Side-chain replacements in a minibinder against ribosomal protein uL23

The target is bacterial large ribosomal subunit protein uL23: MKDLYQVIRRPVVTEKSERLGAKENSVVFEVHRQATKHDIQRAVEKIFNVKVKRVRTLRMAKKRRRIQRGYALKKPSWKKAVVTLAEGHRIDFYEGVKA

The starting minibinder is: HKMDALSLLFIRNVLRSPRATAPQLAYAGTLAINMADEIGAPPAARRAARRLRRMIDVPEGELDFRRVKRQIRRVLRLAGFPSSRADIIRLHNQ

Backbone model:
Amino acid sequence: MKDLYQVIRRPVVTEKSERLGAKENSVVFEVHRQATKHDIQRAVEKIFNVKVKRVRTLRMAKKRRRIQRGYALKKPSWKKAVVTLAEGHRIDFYEGVKA
Amino acid sequence: HKMDALSLLFIRNVLRSPRATAPQLAYAGTLAINMADEIGAPPAARRAARRLRRMIDVPEGELDFRRVKRQIRRVLRLAGFPSSRADIIRLHNQ
Repeated sequence: MKDLYQVIRRPVVTEKSERLGAKENSVVFEVHRQATKHDIQRAVEKIFNVKVKRVRTLRMAKKRRRIQRGYALKKPSWKKAVVTLAEGHRIDFYEGVKA
Repeated sequence: HKMDALSLLFIRNVLRSPRATAPQLAYAGTLAINMADEIGAPPAARRAARRLRRMIDVPEGELDFRRVKRQIRRVLRLAGFPSSRADIIRLHNQ
């Protein structure tokens, strides 16, 4: 329970994640490496007040970027979750909390 | 920066809502903490973020909504994140 709010680290926005949202009613998150699919489902349902149909997780490889000579900017490996919402449910970050 | 914009919009909506739930507020706090950490925010912002962590790491019924909202705003301000919708959308489009 007390780790629930650390399970979902941040939403992920890419052209691919936006296409998933439009086609499959799915939202993409970066999640804690140790988070299970059950943890992710519980967290999303509680935070966003929605029903989750399915959770898929992938481990994303670390990235390097050379910044001028001699430097590499790293993005460490991270866990990605693709969360498909039940029919009639959605997450709208512009209206994430309704009056 | 696009990921930050969505997080900031969620946070802003939570801070403005009289109907925000304890899970929503705690998550908004977690987003603010994570964003400050990722940019290597100044010492004052990091201290404010550590305090915010302690304030949200409580049972849901003990969460002080007013104080937590104020602390979230403080963390974001000290870290230099925009607060207005227009500025957040401008960040999204960069």

All structures and binding changes described here are computational predictions, not experimental observations.

The first mutant carries F10A and S17L. In the starting binder, Phe10 rests on target Phe48, and Ser17 grazes target Val97. The mutant ranks worse. Neither new residue holds a contact, and binder Tyr27 loses its hydrogen bond to the backbone of target Ile8. Removing the phenyl ring probably costs hydrophobic packing, though the two replacements cannot be separated.

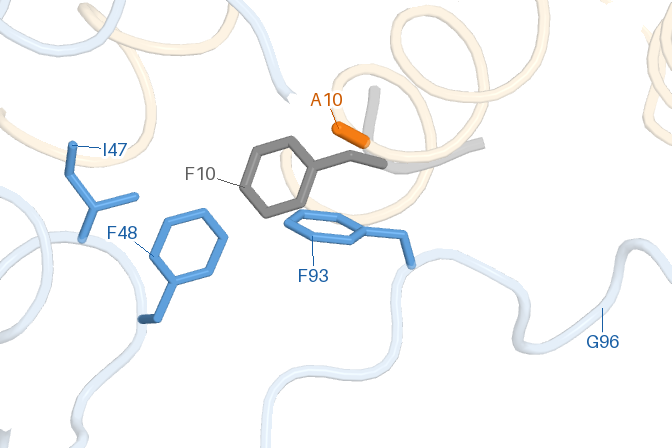
F10A near target Ile47, Phe48 and Phe93, with the old side chain in gray, the new one in orange and target residues in blue. Throughout, dashed lines are the polar contacts of just the one model drawn; only those that persist from model to model count as bonds in the text.

Again from the starting design come L6R and N34T. Leu6 lies against target Pro11, Val13 and Phe93, while Asn34 brushes target Arg9. Predicted binding is weaker. Arg6 keeps those neighbors and adds a salt bridge to target Glu18, and Thr34 stays marginal. A charge may suit this nonpolar patch poorly, and the binder's Tyr27 again loses its hydrogen bond.

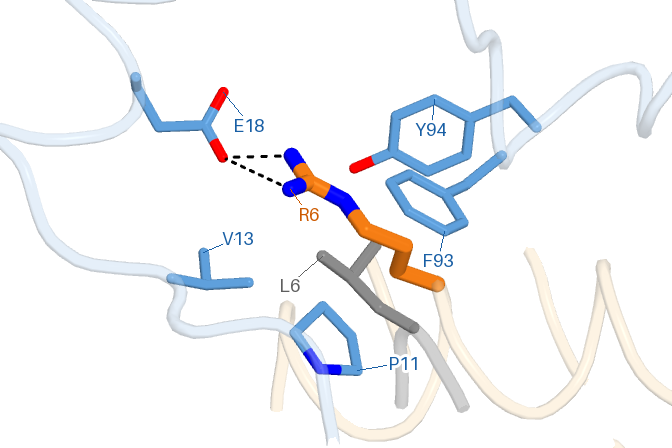
L6R among target Pro11, Val13, Glu18 and Phe93.

M3P and Y27W are tried together. Met3 contacts target Arg10 and Val12; Tyr27 sits against target Ile8, Ile47 and Phe48 and hydrogen-bonds to the Ile8 backbone. This mutant is predicted to bind more tightly and becomes the parent. Pro3 makes no lasting contact, but Trp27 keeps the tyrosine's interactions and also reaches target Tyr5, Pro11, Phe29 and Phe93. The larger indole plausibly fills this hydrophobic site better while still offering a hydrogen-bond donor, although Pro3 may also contribute.

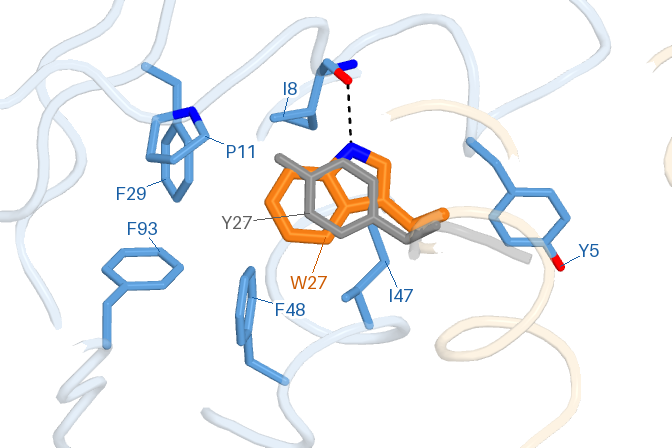
Y27W with target Tyr5, Ile8, Pro11, Phe29, Ile47, Phe48 and Phe93.

On this parent, P23A is paired with E60R. Pro23 touches target Tyr5, Lys46 and Ile47, and Glu60 hydrogen-bonds to that tyrosine and forms a salt bridge with that lysine. The pair ranks worse. Ala23 no longer reaches Ile47. Arg60 keeps the hydrogen bond but puts a positive charge beside Lys46, so repulsion and reduced packing are both plausible causes.

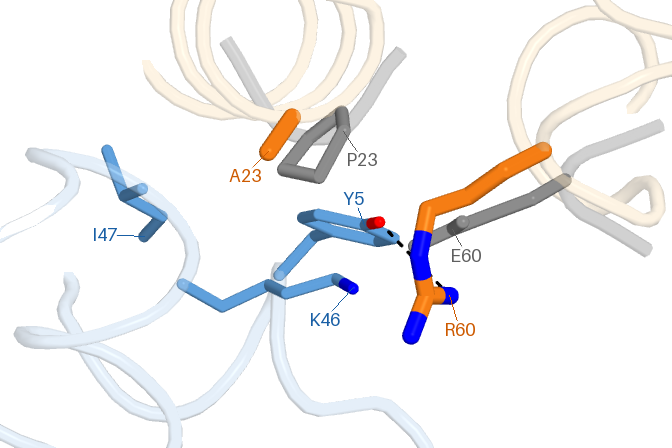
P23A and E60R beside target Tyr5, Lys46 and Ile47.

Next are S7E and I89K. Ser7 lies at the fringe of target Arg10 and Pro11, and Ile89 leans on target Val97. The result is expected to be a weaker binder. Glu7 settles against both its neighbors and forms a salt bridge with Arg10, but Lys89 lets go of Val97, and binder Trp27 loses target Tyr5. The new ion pair apparently cannot repay the lost nonpolar contact.

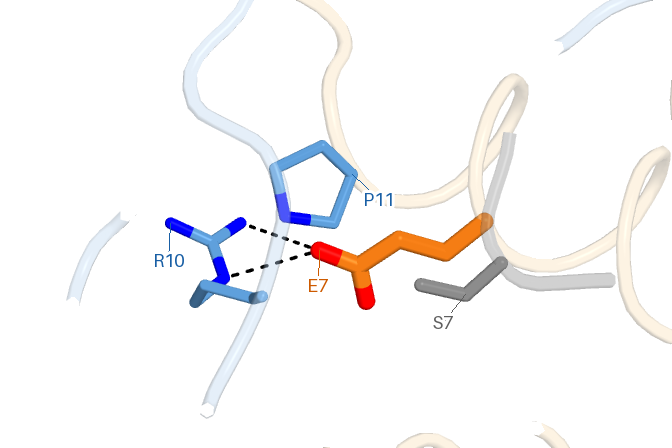
S7E next to target Arg10 and Pro11.

S7M replaces the same serine, along with R85V, whose arginine only skims target Gly96 and Val97. This mutant ranks worse than the parent. Met7 contacts target Arg10, and Val85 remains peripheral. Nearby, binder Trp27, Leu31 and Asn34 lose interactions with target Pro11, Arg10 and Arg9, respectively, which suggests that the methionine may disturb its neighbors.

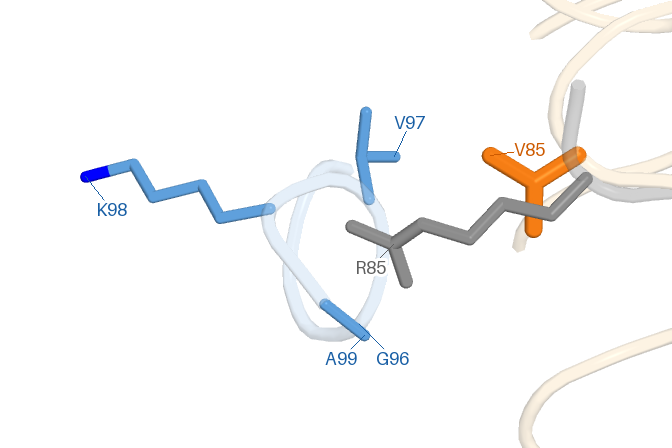
R85V with target Gly96, Val97, Lys98 and Ala99.

P23D and T30V both fall in the binder's second helix. Pro23 sits on target Tyr5, Lys46 and Ile47, while Thr30 lightly touches target Tyr5, Gln6 and Ile8. The mutant is predicted to bind far more weakly. Yet Asp23 gains a hydrogen bond to Tyr5 and a salt bridge to Lys46, and Val30 meets Tyr5. The cost of partly burying a carboxylate may outweigh these gains, and several contacts go, including that of binder Trp27 with target Phe93.

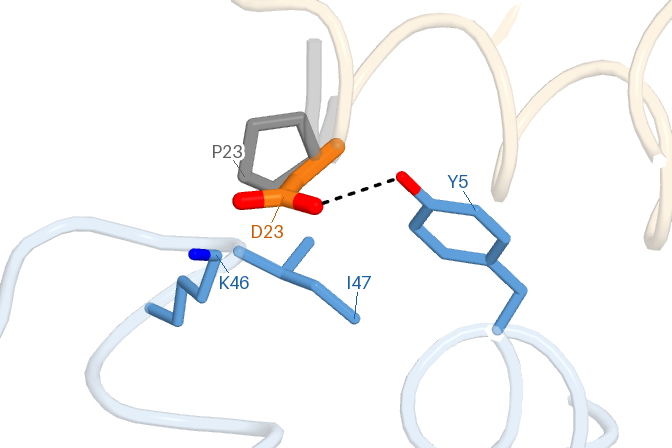
P23D beside target Tyr5, Lys46 and Ile47.

W27M comes with N34E. Trp27 fills the site around target Ile8, Ile47 and Phe48, and Asn34 hydrogen-bonds to the backbone of target Arg9. The combination ranks far worse. It cannot be placed reliably on the target, so there are no new contacts to interpret. Losing the broad indole and its hydrogen bond is a likely cause.

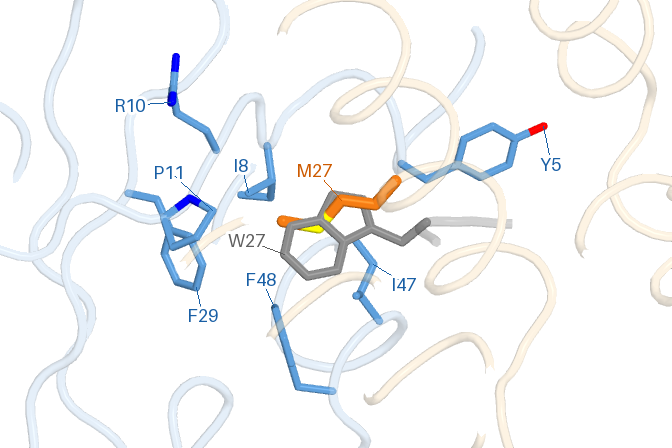
W27M with target Tyr5, Ile8, Phe29, Ile47 and Phe48.

Another mutant combines P23D with R53V, replacing the proline on target Tyr5, Lys46 and Ile47 and an arginine that lies along target Gln6. Much weaker binding is predicted. Asp23 keeps the proline's neighbors and again makes its hydrogen bond and salt bridge, while Val53 loses Gln6. The contacts hardly explain so large a drop, but two similar results with different partners cast suspicion on the aspartate.

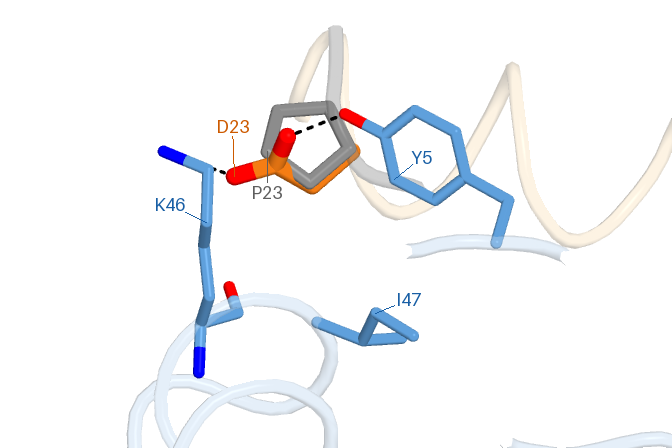
P23D and the target residues Tyr5, Lys46 and Ile47.

F10L and E38S replace the ring against target Phe48 and the glutamate paired with target Arg10. The mutant ranks worse. Leu10 contacts target Pro11 and Phe93 instead, Ser38 holds nothing, and binder Trp27 loses target Tyr5, Pro11 and Phe93. Either the missing salt bridge or the rearranged hydrophobic packing could be responsible.

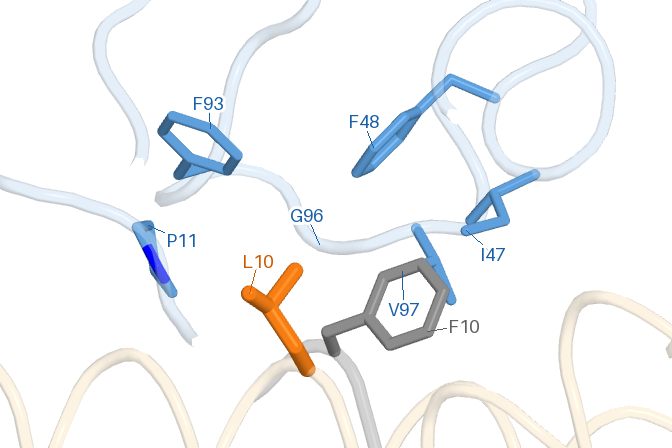
F10L among target Pro11, Ile47, Phe48 and Phe93.

W27I is tried with H92F. Trp27 spans the target's hydrophobic site and bonds to its Ile8 backbone, while His92 rests against target Tyr94. This is expected to be a much weaker binder, and no dependable bound arrangement emerges. A short, branched isoleucine has neither the reach of an indole nor its hydrogen-bond donor, which may account for the result.

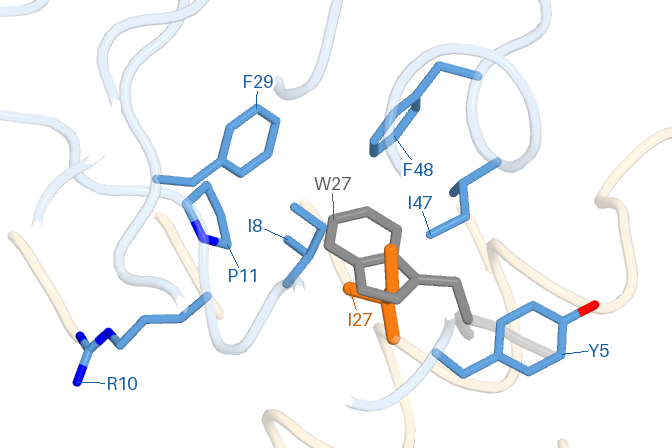
W27I with target Ile8, Pro11, Phe29, Ile47 and Phe48.

P23Y and W27I change two residues a helical turn apart, both in contact with target Tyr5 and Ile47. The mutant ranks far worse, and its position on the target is again uncertain. An aromatic ring at position 23 apparently cannot stand in for the one removed at 27, and may itself be too bulky.

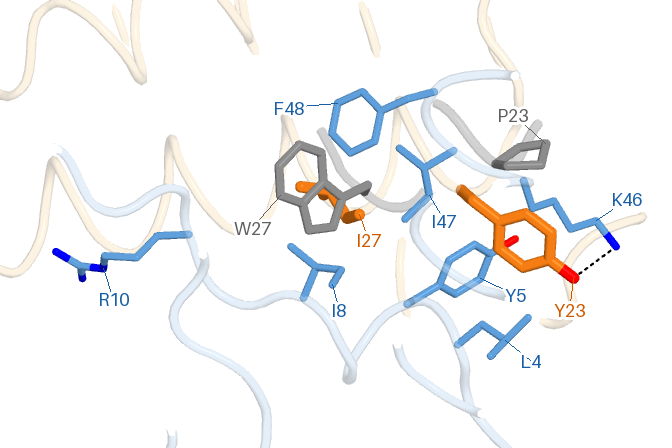
W27I and P23Y near target Tyr5, Ile8, Lys46, Ile47 and Phe48.

D4Y and L31M follow. Asp4 is at the edge of target Arg10 and Pro11, and Leu31 lies against Arg10. Tighter binding is predicted, and both replacements join Pro3 and Trp27 in the new parent. Tyr4 and Met31 make only glancing contacts. Binder Thr30 now meets target Tyr5, and binder Asn34 trades its backbone hydrogen bond at target Arg9 for packing there and a hydrogen bond to target Gln6. Other contacts are lost, including binder Trp27 on target Phe93, so the gain has no clear explanation and may be indirect.

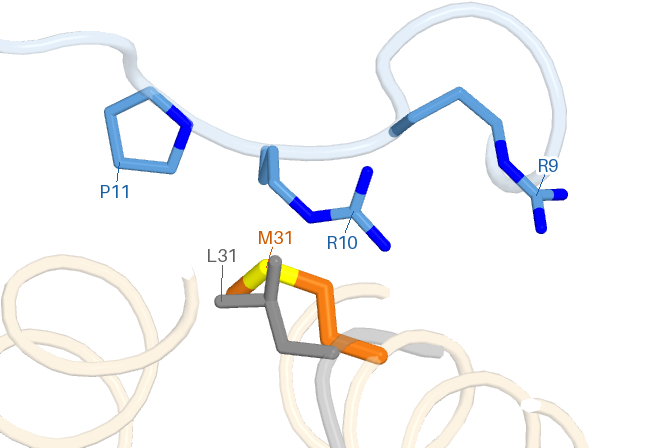
L31M beside target Arg9, Arg10 and Pro11.

P18D and R19S alter two binder loop residues, neither of which has a lasting contact with the target. Predicted binding is essentially unchanged, and the parent is kept. Ser19 finds a hydrogen bond to the backbone of target Lys98, while Asp18 stays free. A bond so near the end of the target chain may be too exposed to add much.

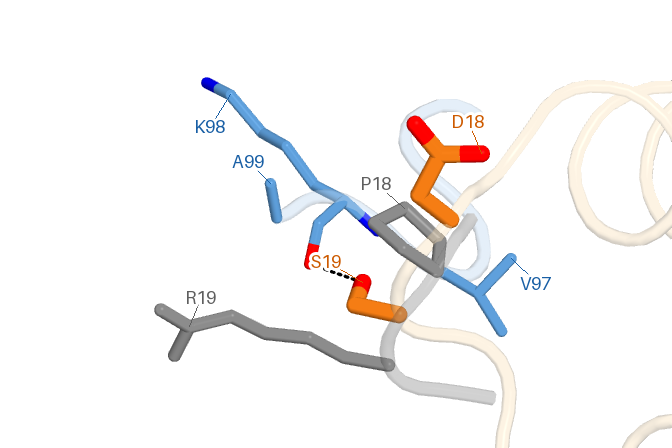
R19S and P18D with target Val97, Lys98 and Ala99.

N34S and E60N shorten two polar side chains. Asn34 engages target Gln6 and Arg9, and Glu60 pairs with target Lys46. The mutant is predicted to bind more weakly. Ser34 holds neither partner, and Asn60 offers a hydrogen bond to target Tyr5 in place of the salt bridge. As with E60R, this is consistent with a preference for an acid at position 60, though neither mutant isolates it.

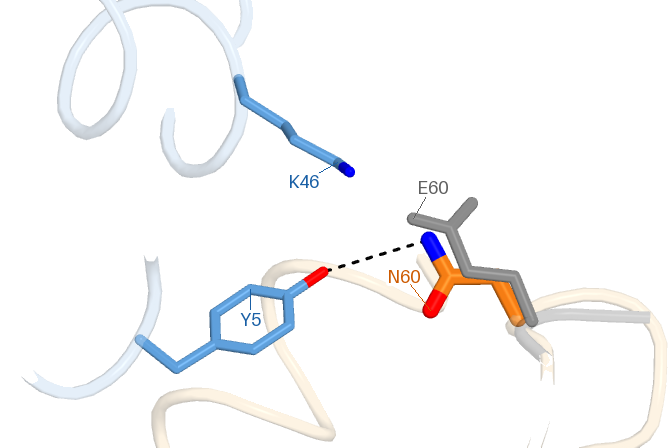
E60N next to target Tyr5 and Lys46.

R19S is then combined with A26K. Arg19 has no regular partner, and Ala26 touches target Tyr5. The mutant ranks about level with the parent, which stays. Ser19 makes no hydrogen bond to the target this time, and Lys26 preserves the Tyr5 contact, perhaps using its aliphatic stem while the charge points into solvent.

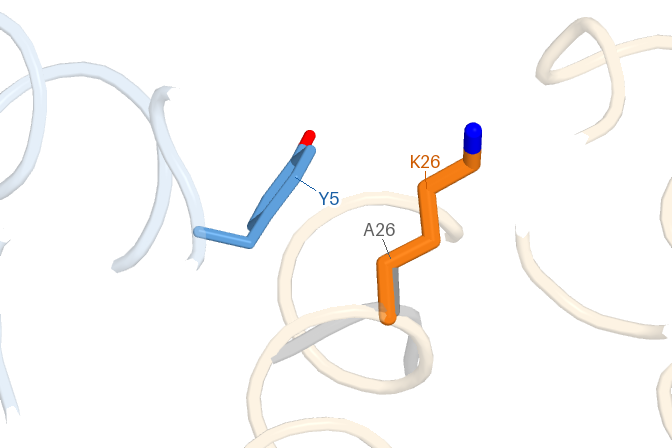
A26K beside target Tyr5.

Y4D restores the original aspartate, together with W27F. Tyr4 grazes target Arg10; Trp27 contacts target Tyr5, Ile8, Ile47 and Phe48 and bonds to the Ile8 backbone. The mutant ranks far worse. Asp4 is as marginal as the tyrosine, while Phe27 loses both Tyr5 and the hydrogen bond. Binder Thr30 and Asn34 also lose their hold on target Tyr5 and Gln6. An aromatic ring alone seems insufficient at position 27, although the reversion may share the blame.

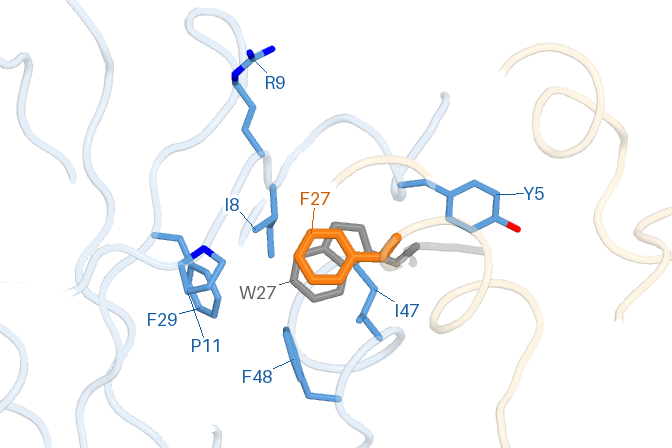
W27F among target Tyr5, Ile8, Ile47 and Phe48.

N34R and R85L replace the asparagine at target Gln6 and Arg9 and an arginine that skirts target Glu95 and Gly96. A far weaker binder is expected. Arg34 keeps both partners and adds a hydrogen bond to the Arg9 backbone, and Leu85 reaches target Val97. However, the new arginine brings its charge close to that of Arg9, and repulsion may outweigh the added contacts.

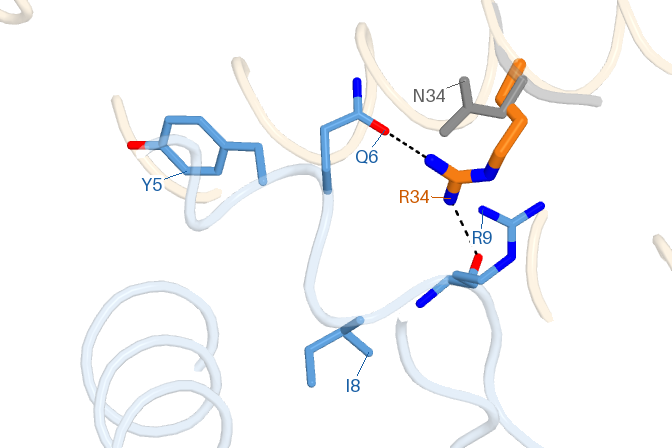
N34R with target Tyr5, Gln6, Ile8 and Arg9.

P23I and A26F enlarge two residues that touch target Tyr5, with Pro23 also on target Lys46. Predicted binding is much weaker. Ile23 leaves Tyr5 and lies against target Leu4, Lys46 and Ile47, while Phe26 keeps Tyr5. Farther along the helix, binder Thr30 and Asn34 lose their contacts, suggesting that the extra bulk changes how the helix sits.

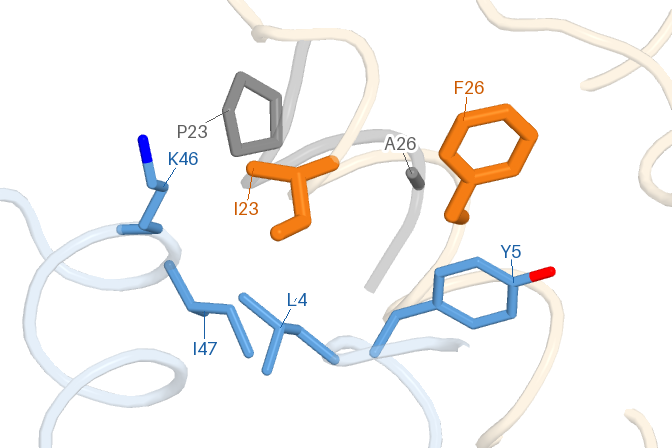
P23I and A26F beside target Leu4, Tyr5, Lys46 and Ile47.

The best design overall carries M3P, D4Y, Y27W and L31M. It ranks far better than the start, and its interface is predicted with confidence. Its sequence is: HKPYALSLLFIRNVLRSPRATAPQLAWAGTMAINMADEIGAPPAARRAARRLRRMIDVPEGELDFRRVKRQIRRVLRLAGFPSSRADIIRLHNQ

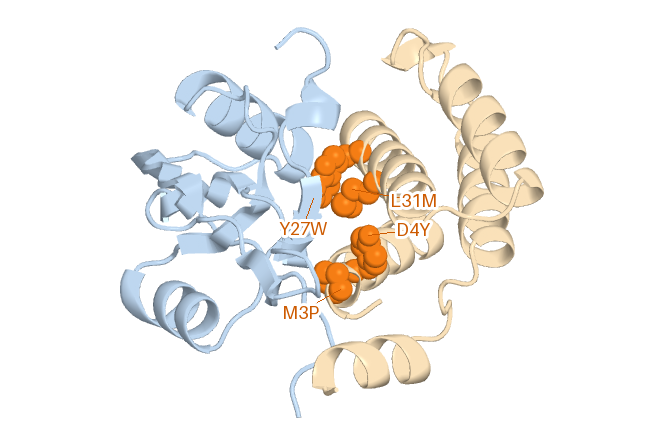
The final complex, with the target in pale blue, the binder in pale orange and side chains that differ from the start as orange spheres.

Against this target, the predictions favor an interface built on the binder's second helix, with tryptophan at position 27. It covers target Tyr5, Ile8, Ile47 and Phe48 and hydrogen-bonds to the Ile8 backbone. Binder Gln24 adds a bond to the backbone of target Ile47, and the first helix extends the nonpolar surface through Leu6, Leu9 and Phe10. Proline is preferred at position 23, against target Tyr5 and Lys46, while position 26 appears to accept alanine or lysine.

Around this core, the favored side chains complement the target's polar rim: binder Glu38 faces target Arg9 and Arg10, binder Glu60 faces target Lys46, and a neutral asparagine at position 34 bonds to target Gln6. Because replacements come in pairs, these individual preferences remain inferences. With that caution, the predictions argue against methionine, isoleucine or phenylalanine at 27, charge or bulk at 23, arginine at 6 or 34, and removal of the two acids. They also disfavor gaining a salt bridge or hydrogen bond at the expense of the hydrophobic core.